# Fitting a two-helix binder to a charged nuclease surface

A surface rich in arginine and lysine poses a chemical problem: its charged groups are already comfortable in water, so a binder must offer well-placed partners to repay the cost of burying them. This site mixes such residues with acids, small polar groups and a few nonpolar side chains. It belongs to a Gemella protein containing a Phage-Barnase-EndoU-ColicinE5/D-RelE like nuclease 3 domain.

Target sequence: MGEIKVKINNKIKQQLDINIDVDEVIISRGLETHMKKSRHKHAIKYISYIENIIETPDYVGINPREKGVSLECIKLFEDNILLAIKLDMKNNYFYTASMYDITDAKLKSMIRSGRIKKYNN

The starting minibinder has 71 residues and two helices: VSPEEEDRIFDAVDEKHEAEEERLDAKWERALRRGDREALREVRREYRRFKRREDRELERELERAERRLRQ

Predicted complex (target, then binder):
Amino acid sequence: MGEIKVKINNKIKQQLDINIDVDEVIISRGLETHMKKSRHKHAIKYISYIENIIETPDYVGINPREKGVSLECIKLFEDNILLAIKLDMKNNYFYTASMYDITDAKLKSMIRSGRIKKYNN
Amino acid sequence: VSPEEEDRIFDAVDEKHEAEEERLDAKWERALRRGDREALREVRREYRRFKRREDRELERELERAERRLRQ
């Protein structure tokens, strides 16, 4: 019944110029249920890869449309997987808010707009 | 195109194809309930074909938006 905690990759924080002294990402128990309800069902098989996505993403960015800090970590598997990580400002931790697949056209557009950039290392 | 306009275009294309995605989700759920691995693979292939079609439309919409910004 416990939630899984993963330490955020500090290189991601450095690349995105995130100056917040919070290191933990909680993989929330509600993530899978949220994915089933919001048509993210085809990404469910990637839940076991969340730690890998956080540690070694292919692209990273900040969602400019969200209030607060909302990270986007993208890993290219057979599908392009976006893991949305938000800061809970009240309780001072990051949590996995959502995960879903994105198409090649969406990925290309997000790179072109500068919303995400290739992660180095 | 700005990230704001980008998201609006993403949302519009997604909404336009919502019914087909829901149909595929229903096929997925039925195959999952049956434990039918071959059916799951087939729905997965259908889903990928559907997403490629949606993607082509999305690219056209993004290109149209870029042209409007220039003129």
């Amino acid at each position: 019944m416990g939630e899984i905690k993963v330490k955020i990759n500090n290189k991601i924080k450095q690349q995105l110029d995130i100056n917040i002294d919070v290191d933990e990402v909680i993989i929330s128990r509600g993530l899978e249920t949220h994915m089933k309800k919001s048509r993210h069902k085809h990404a469910i098989k990637y839940i076991s890869y969340i730690e890998n996505i956080i540690e070694t993403p292919d692209y990273v960015g900040i969602n400019p449309r969200e209030k607060g800090v909302s990270l986007e970590c993208i890993k290219l598997f057979e599908d392009n997987i976006l893991l949305a990580i938000k800061l809970d400002m009240k309780n001072n931790y990051f949590y996995t808010a959502s995960m879903y697949d994105i198409t090649d056209a969406k990925l290309k557009s997000m790179i072109r707009s500068g919303r995400i950039k290739k992660y180095n290392n | 195109v700005s990230p704001e306009e980008e998201d609006r275009i993403f949302d519009a294309v997604d909404e336009k194809h919502e019914a087909e995605e829901e149909r595929l989700d229903a096929k997925w759920e039925r195959a999952l309930r049956r434990g039918d691995r071959e059916a799951l693979r087939e729905v997965r292939r259908e889903y990928r074909r559907f997403k490629r079609r949606e993607d082509r439309e999305l690219e056209r919409e993004l290109e149209r938006a870029e042209r409007r910004l220039r003129q």

All structures and binding effects here are estimates from computation, untested by experiment. Every edit is to the binder, and each design is built on, and compared with, the best design so far.

## Contacts along both helices

Under E21→S and W28→S, predicted affinity hardly moves. In helix 1, E21 rests against target R39 and W28 against target H42, whereas neither serine keeps a steady contact. Both original contacts may be dispensable, although a new salt bridge from binder K51 to target D101 could mask a loss. The starting design stays in place.

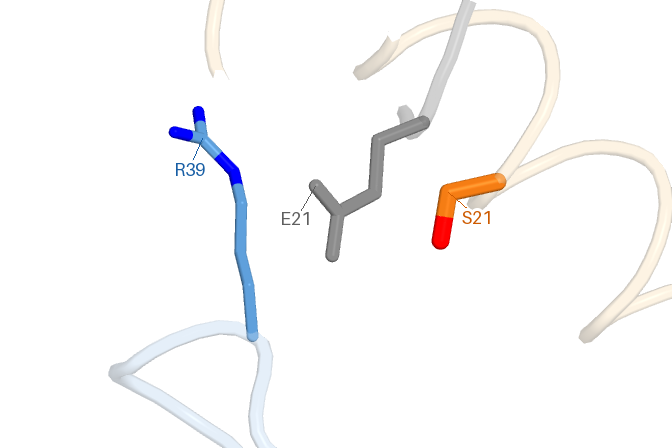
E21→S beside target R39, with the old side chain gray, the new one orange and target residues blue. Throughout, dashed lines are the polar contacts of just the one model drawn; a bond that most other predictions lack is treated as absent in the text.

Introducing E18→D and D55→H greatly decreases predicted affinity. E18 forms a salt bridge with target R39, while D55, in helix 2, hydrogen-bonds to target T103 and the backbone of A105. The edited binder has no reliable placement. Aspartate shortens one reach and histidine adds bulk at a close contact, so either could be responsible.

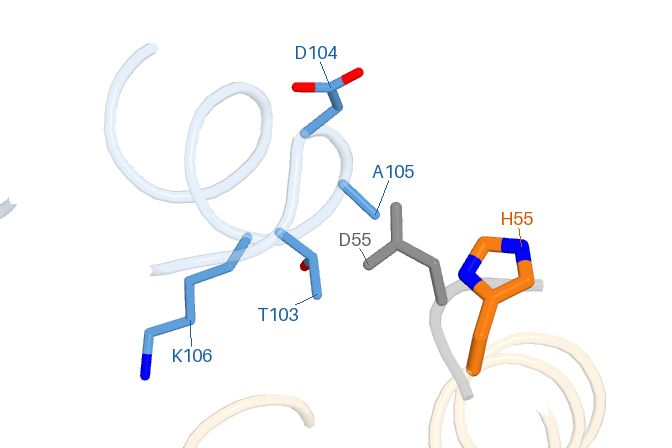
D55→H with target T103, D104, A105 and K106.

For E4→W with D14→F, the computed binding verdict is strongly unfavorable. E4 lies against target R65 and D14 pairs with target K106. Aromatic rings remove two negative charges from a positive neighborhood and demand more room. The model cannot settle on a bound arrangement, leaving their separate effects unknown.

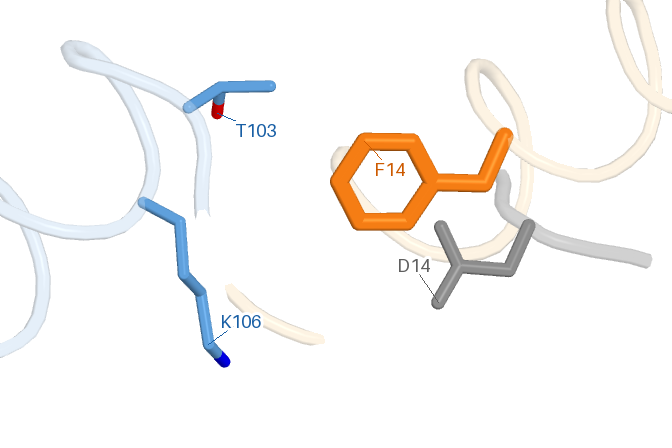
D14→F with target T103 and K106.

In this model, P3→F with W28→E appears to leave the binder better at binding. P3 touches only target P64, but phenylalanine spreads across P64, S113, G114 and R115. E28 only grazes target H42, where tryptophan made fuller contact. The ring's wider coverage is a plausible source of the gain, though the pairing prevents assigning credit. Both edits are carried forward.

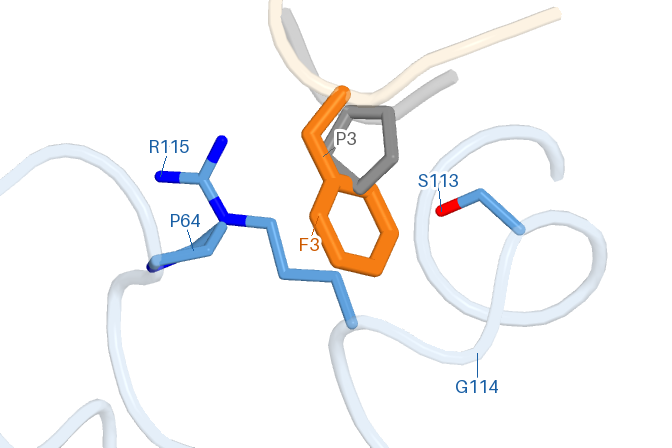
P3→F with target P64, S113, G114 and R115.

## Facing the target's 105–113 helix and nearby loops

Evaluating F10→P suggests much poorer binding. F10 lies across target K106, S109 and M110, a surface where methionine and the hydrocarbon stem of lysine suit a nonpolar ring. With proline, no dependable complex emerges. It removes the ring and a backbone hydrogen-bond donor within helix 1, so both packing and helix shape may suffer.

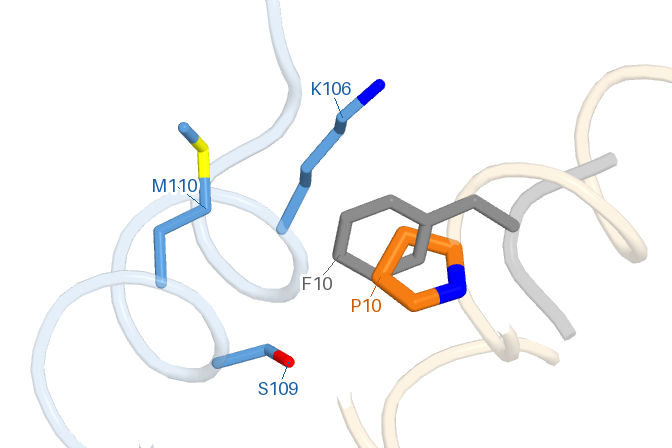
F10→P with target K106, S109 and M110.

Next come D7→N and D55→E, and predicted affinity worsens. D7 forms salt bridges with target R65 and R115; neutral asparagine keeps only contact with R65 and a hydrogen bond to R115. The longer E55 loses aspartate's hydrogen bonds to target T103 and the D104 backbone, and brings its charge near the acidic D104. Either change could outweigh the contacts gained elsewhere.

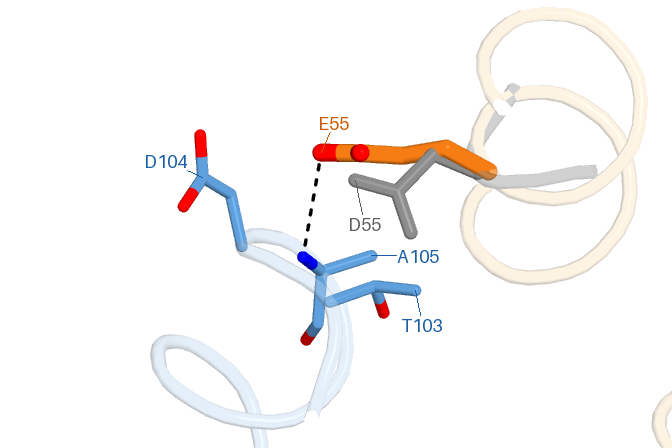
D55→E with target T103, D104 and A105.

Under D55→G, predicted affinity moves upward. Glycine gives up all of aspartate's hydrogen bonds here and only brushes target T103 and A105. Elsewhere, binder E28 gains a hydrogen bond to target H42, while binder E6 loses its contacts with M110. The contacts alone do not explain the gain. Perhaps removing the side chain relieves crowding, or avoids burying an acid near target D104. G55 joins the best design so far.

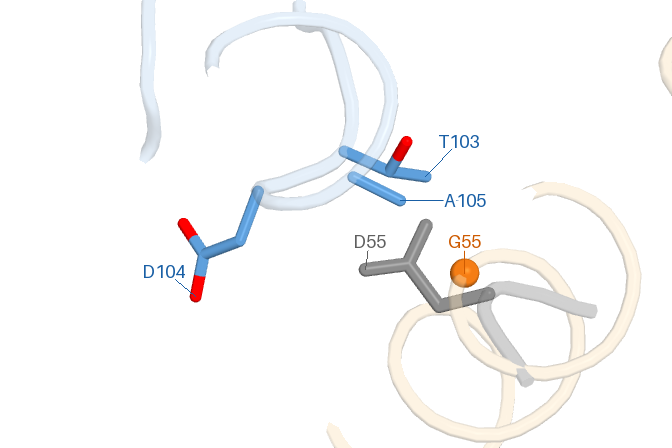
D55→G with target T103, D104 and A105.

Introducing E6→L decreases predicted affinity. In helix 1, E6 hydrogen-bonds to the hydroxyls of target S109 and S113. Leucine cannot make those bonds and scarcely reaches either serine, so it seems to surrender polar contacts without gaining useful packing. Glutamate stays.

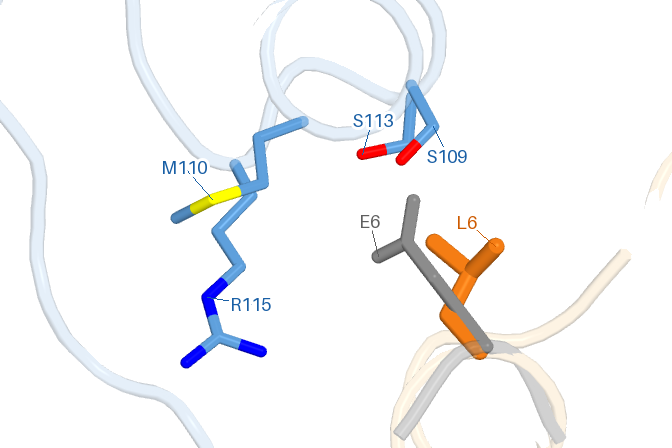
E6→L with target S109, M110, S113 and R115.

For D14→E with E57→D, the computed verdict is favorable. By this stage D14 has only a marginal contact with target K106, and glutamate, one methylene longer, restores the salt bridge seen at the start. Position 57, in helix 2, has no lasting target contact with either acid. Better reach at 14 is the more visible explanation, but it is not tested alone. Both edits are kept.

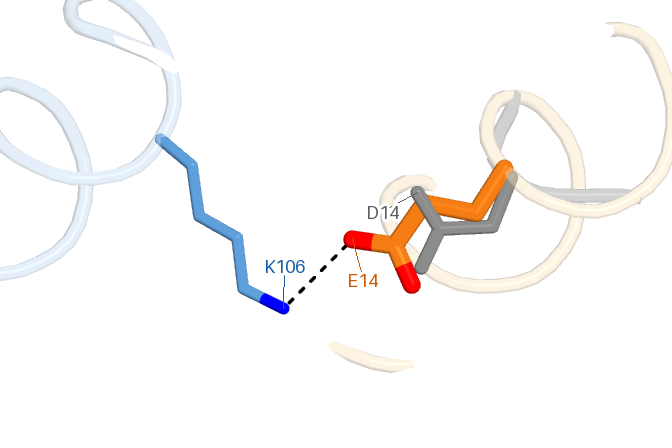
D14→E with target K106.

## Polar partners and charge pairs

In this model, E6→Q with R48→Q leaves binding about the same. Q6 retains the hydrogen bonds to target S109 and S113 and adds one to the S109 backbone. In helix 2, position 48 trades a salt bridge with target E78 for a hydrogen bond to target D79. Taken with the leucine result, this suggests that position 6 needs hydrogen bonding more than charge. Neither edit is adopted.

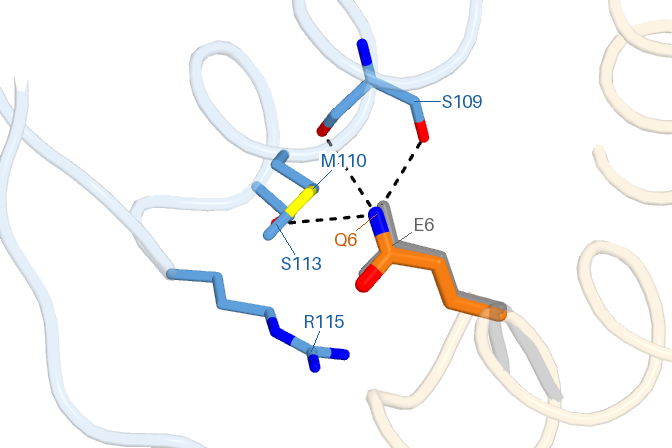
E6→Q with target S109, M110, S113 and R115.

Evaluating D7→S with Y47→A suggests far poorer binding. Serine still touches target R65 and hydrogen-bonds to R115, but both salt bridges disappear. In helix 2, Y47 rests on target H42 and D101 and hydrogen-bonds to the latter; alanine keeps none of this. Two separate regions lose contacts at once, and the cost cannot be divided between them.

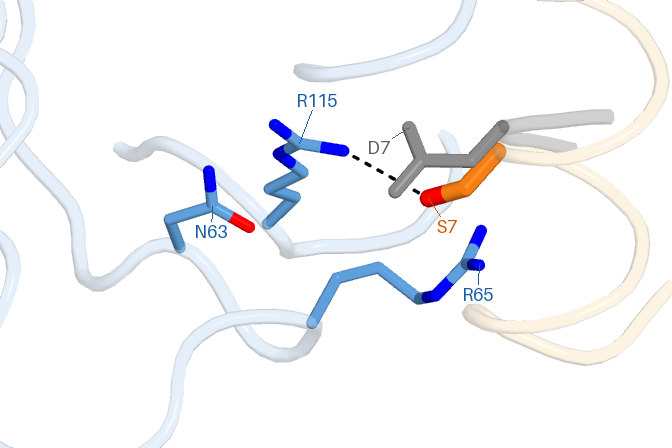
D7→S with target N63, R65 and R115.

With R44→K, predicted affinity is essentially maintained. R44, in helix 2, sits near the similarly charged target K45. Lysine makes no steady target contact, and binder E28 gains a salt bridge with K45. The electrostatics look tidier, yet the contacts do not explain why no benefit follows. R44 remains.

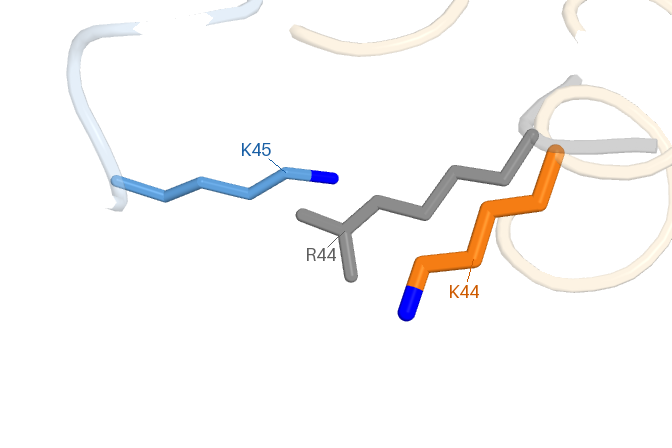
R44→K with target K45.

Under E4→Q and E14→N, predicted affinity moves downward. Q4 loses glutamate's contact with target R65, and N14 loses the salt bridge with target K106, merely skimming R39. Both edits neutralize acids facing basic residues. The result fits a preference for negative charge along this face, without showing which position matters more.

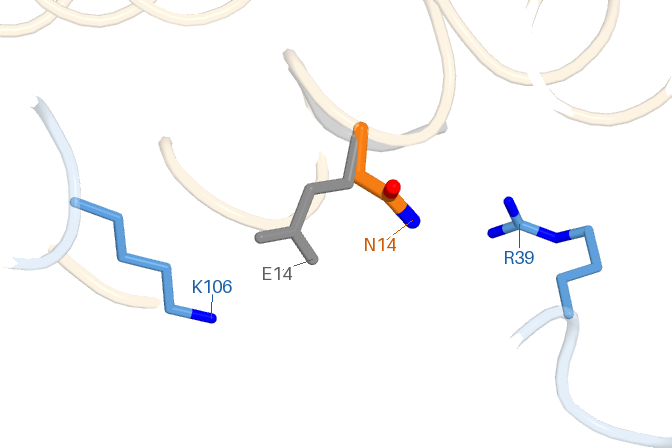
E14→N with target R39 and K106.

## Where the two surfaces meet closely

Introducing F10→Q sharply decreases predicted affinity. Of the ring's three target partners, K106, S109 and M110, glutamine keeps only K106. The hydrogen bonds from binder E6 to target S113 and from binder E28 to target H42 also vanish. Glutamine is comfortable in helices, so, unlike proline, it points fairly directly to the value of the ring's packing.

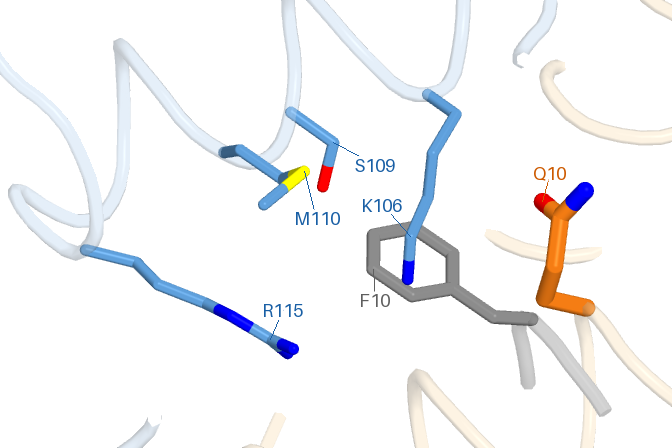
F10→Q with target K106, S109, M110 and R115.

For G55→L, the computed verdict is strongly unfavorable. Glycine sits lightly against target T103 and A105, but leucine finds no steady partner and the binder shifts. Even distant contacts change: binder F3 leaves target P64 and R115, and binder E4 leaves R65. A lack of room at 55 would explain this, and would also fit the designs carrying histidine or glutamate there.

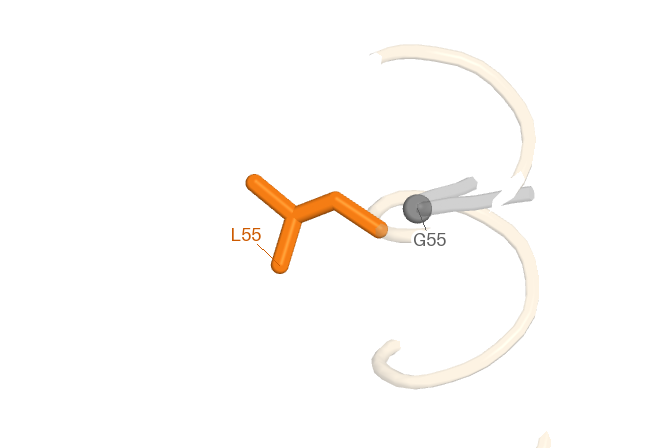
G55→L with the old binder laid onto the new pose and no target residue close enough to be drawn.

In this model, D7→E with E54→R leaves the binder far worse at binding. D7 bridges target R65 and R115, and E54, in helix 2, rests on target T103. The variant cannot be placed with confidence. A longer acid might misalign the arginine contacts, or the bulky, oppositely charged R54 might fit badly; neither possibility is isolated.

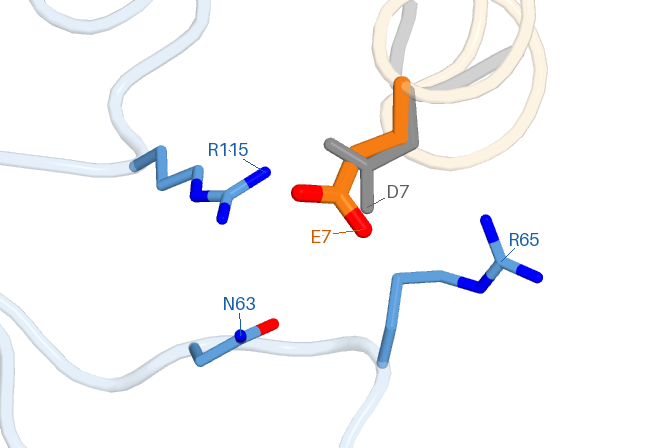
D7→E near target N63, R65 and R115, with the variant laid onto the earlier design's pose.

## The end of helix 2

Evaluating E66→D suggests essentially unchanged binding. E66 has no persistent target contact, and aspartate only just reaches target R112. So slight an encounter probably contributes little, even between opposite charges, and the edit is not kept.

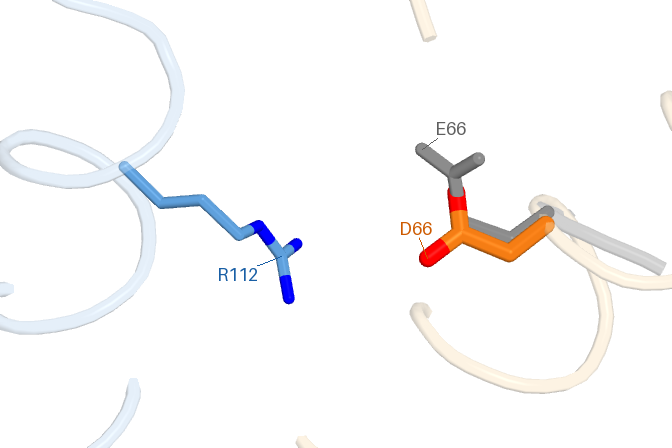
E66→D with target R112.

With E66→Q, predicted affinity is also maintained. Glutamine, like glutamate, holds no steady contact with the target. Since neither shortening nor neutralizing this side chain matters much, it appears to lie outside the working interface. E66 stays.

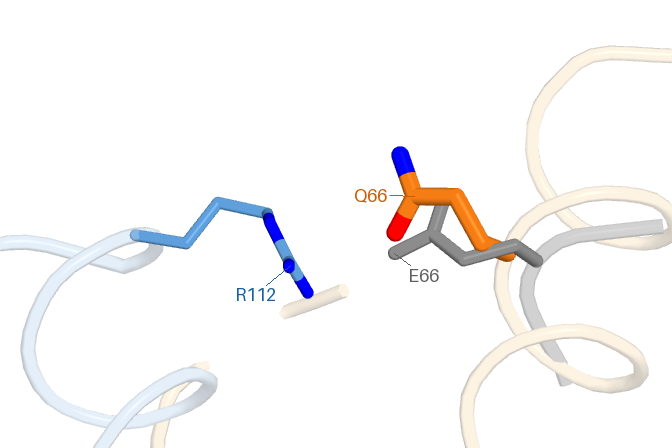
E66→Q with target R112.

## The assembled interface

The best design overall carries P3→F, D14→E, W28→E, D55→G and E57→D. It is predicted to bind far better than the starting design, with a confidently modeled interface.

Final sequence: VSFEEEDRIFDAVEEKHEAEEERLDAKEERALRRGDREALREVRREYRRFKRREGRDLERELERAERRLRQ

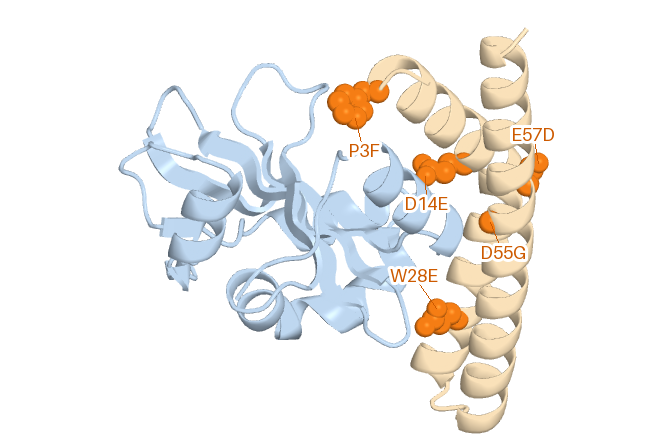
The whole final complex, with the target pale blue, the binder pale orange and side chains that differ from the start as orange spheres.

## What this target wants

The clearest evidence comes from single edits. The predictions favor phenylalanine at binder position 10, covering target K106, S109 and M110, and glycine at 55, opposite target T103 and A105. At 6 they favor a hydrogen-bonding side chain, glutamate or glutamine, for target S109 and S113.

Paired edits give more tentative support to F3 across target P64, S113 and R115, D7 between target R65 and R115, E14 reaching target K106, and Y47 against target H42 and D101. Binder E4 beside target R65 and E18 paired with target R39 extend the acidic face. Position 66 and the arginine-to-lysine swap at 44 offer little leverage.

The predictions argue against proline or glutamine at 10, leucine at 6, bulk at 55, and stripping away the acids that face the target's basic residues. Overall, they favor aromatic rings where there is surface to cover, acids long enough to meet their partners, and free space where helix 2 passes target T103 and A105.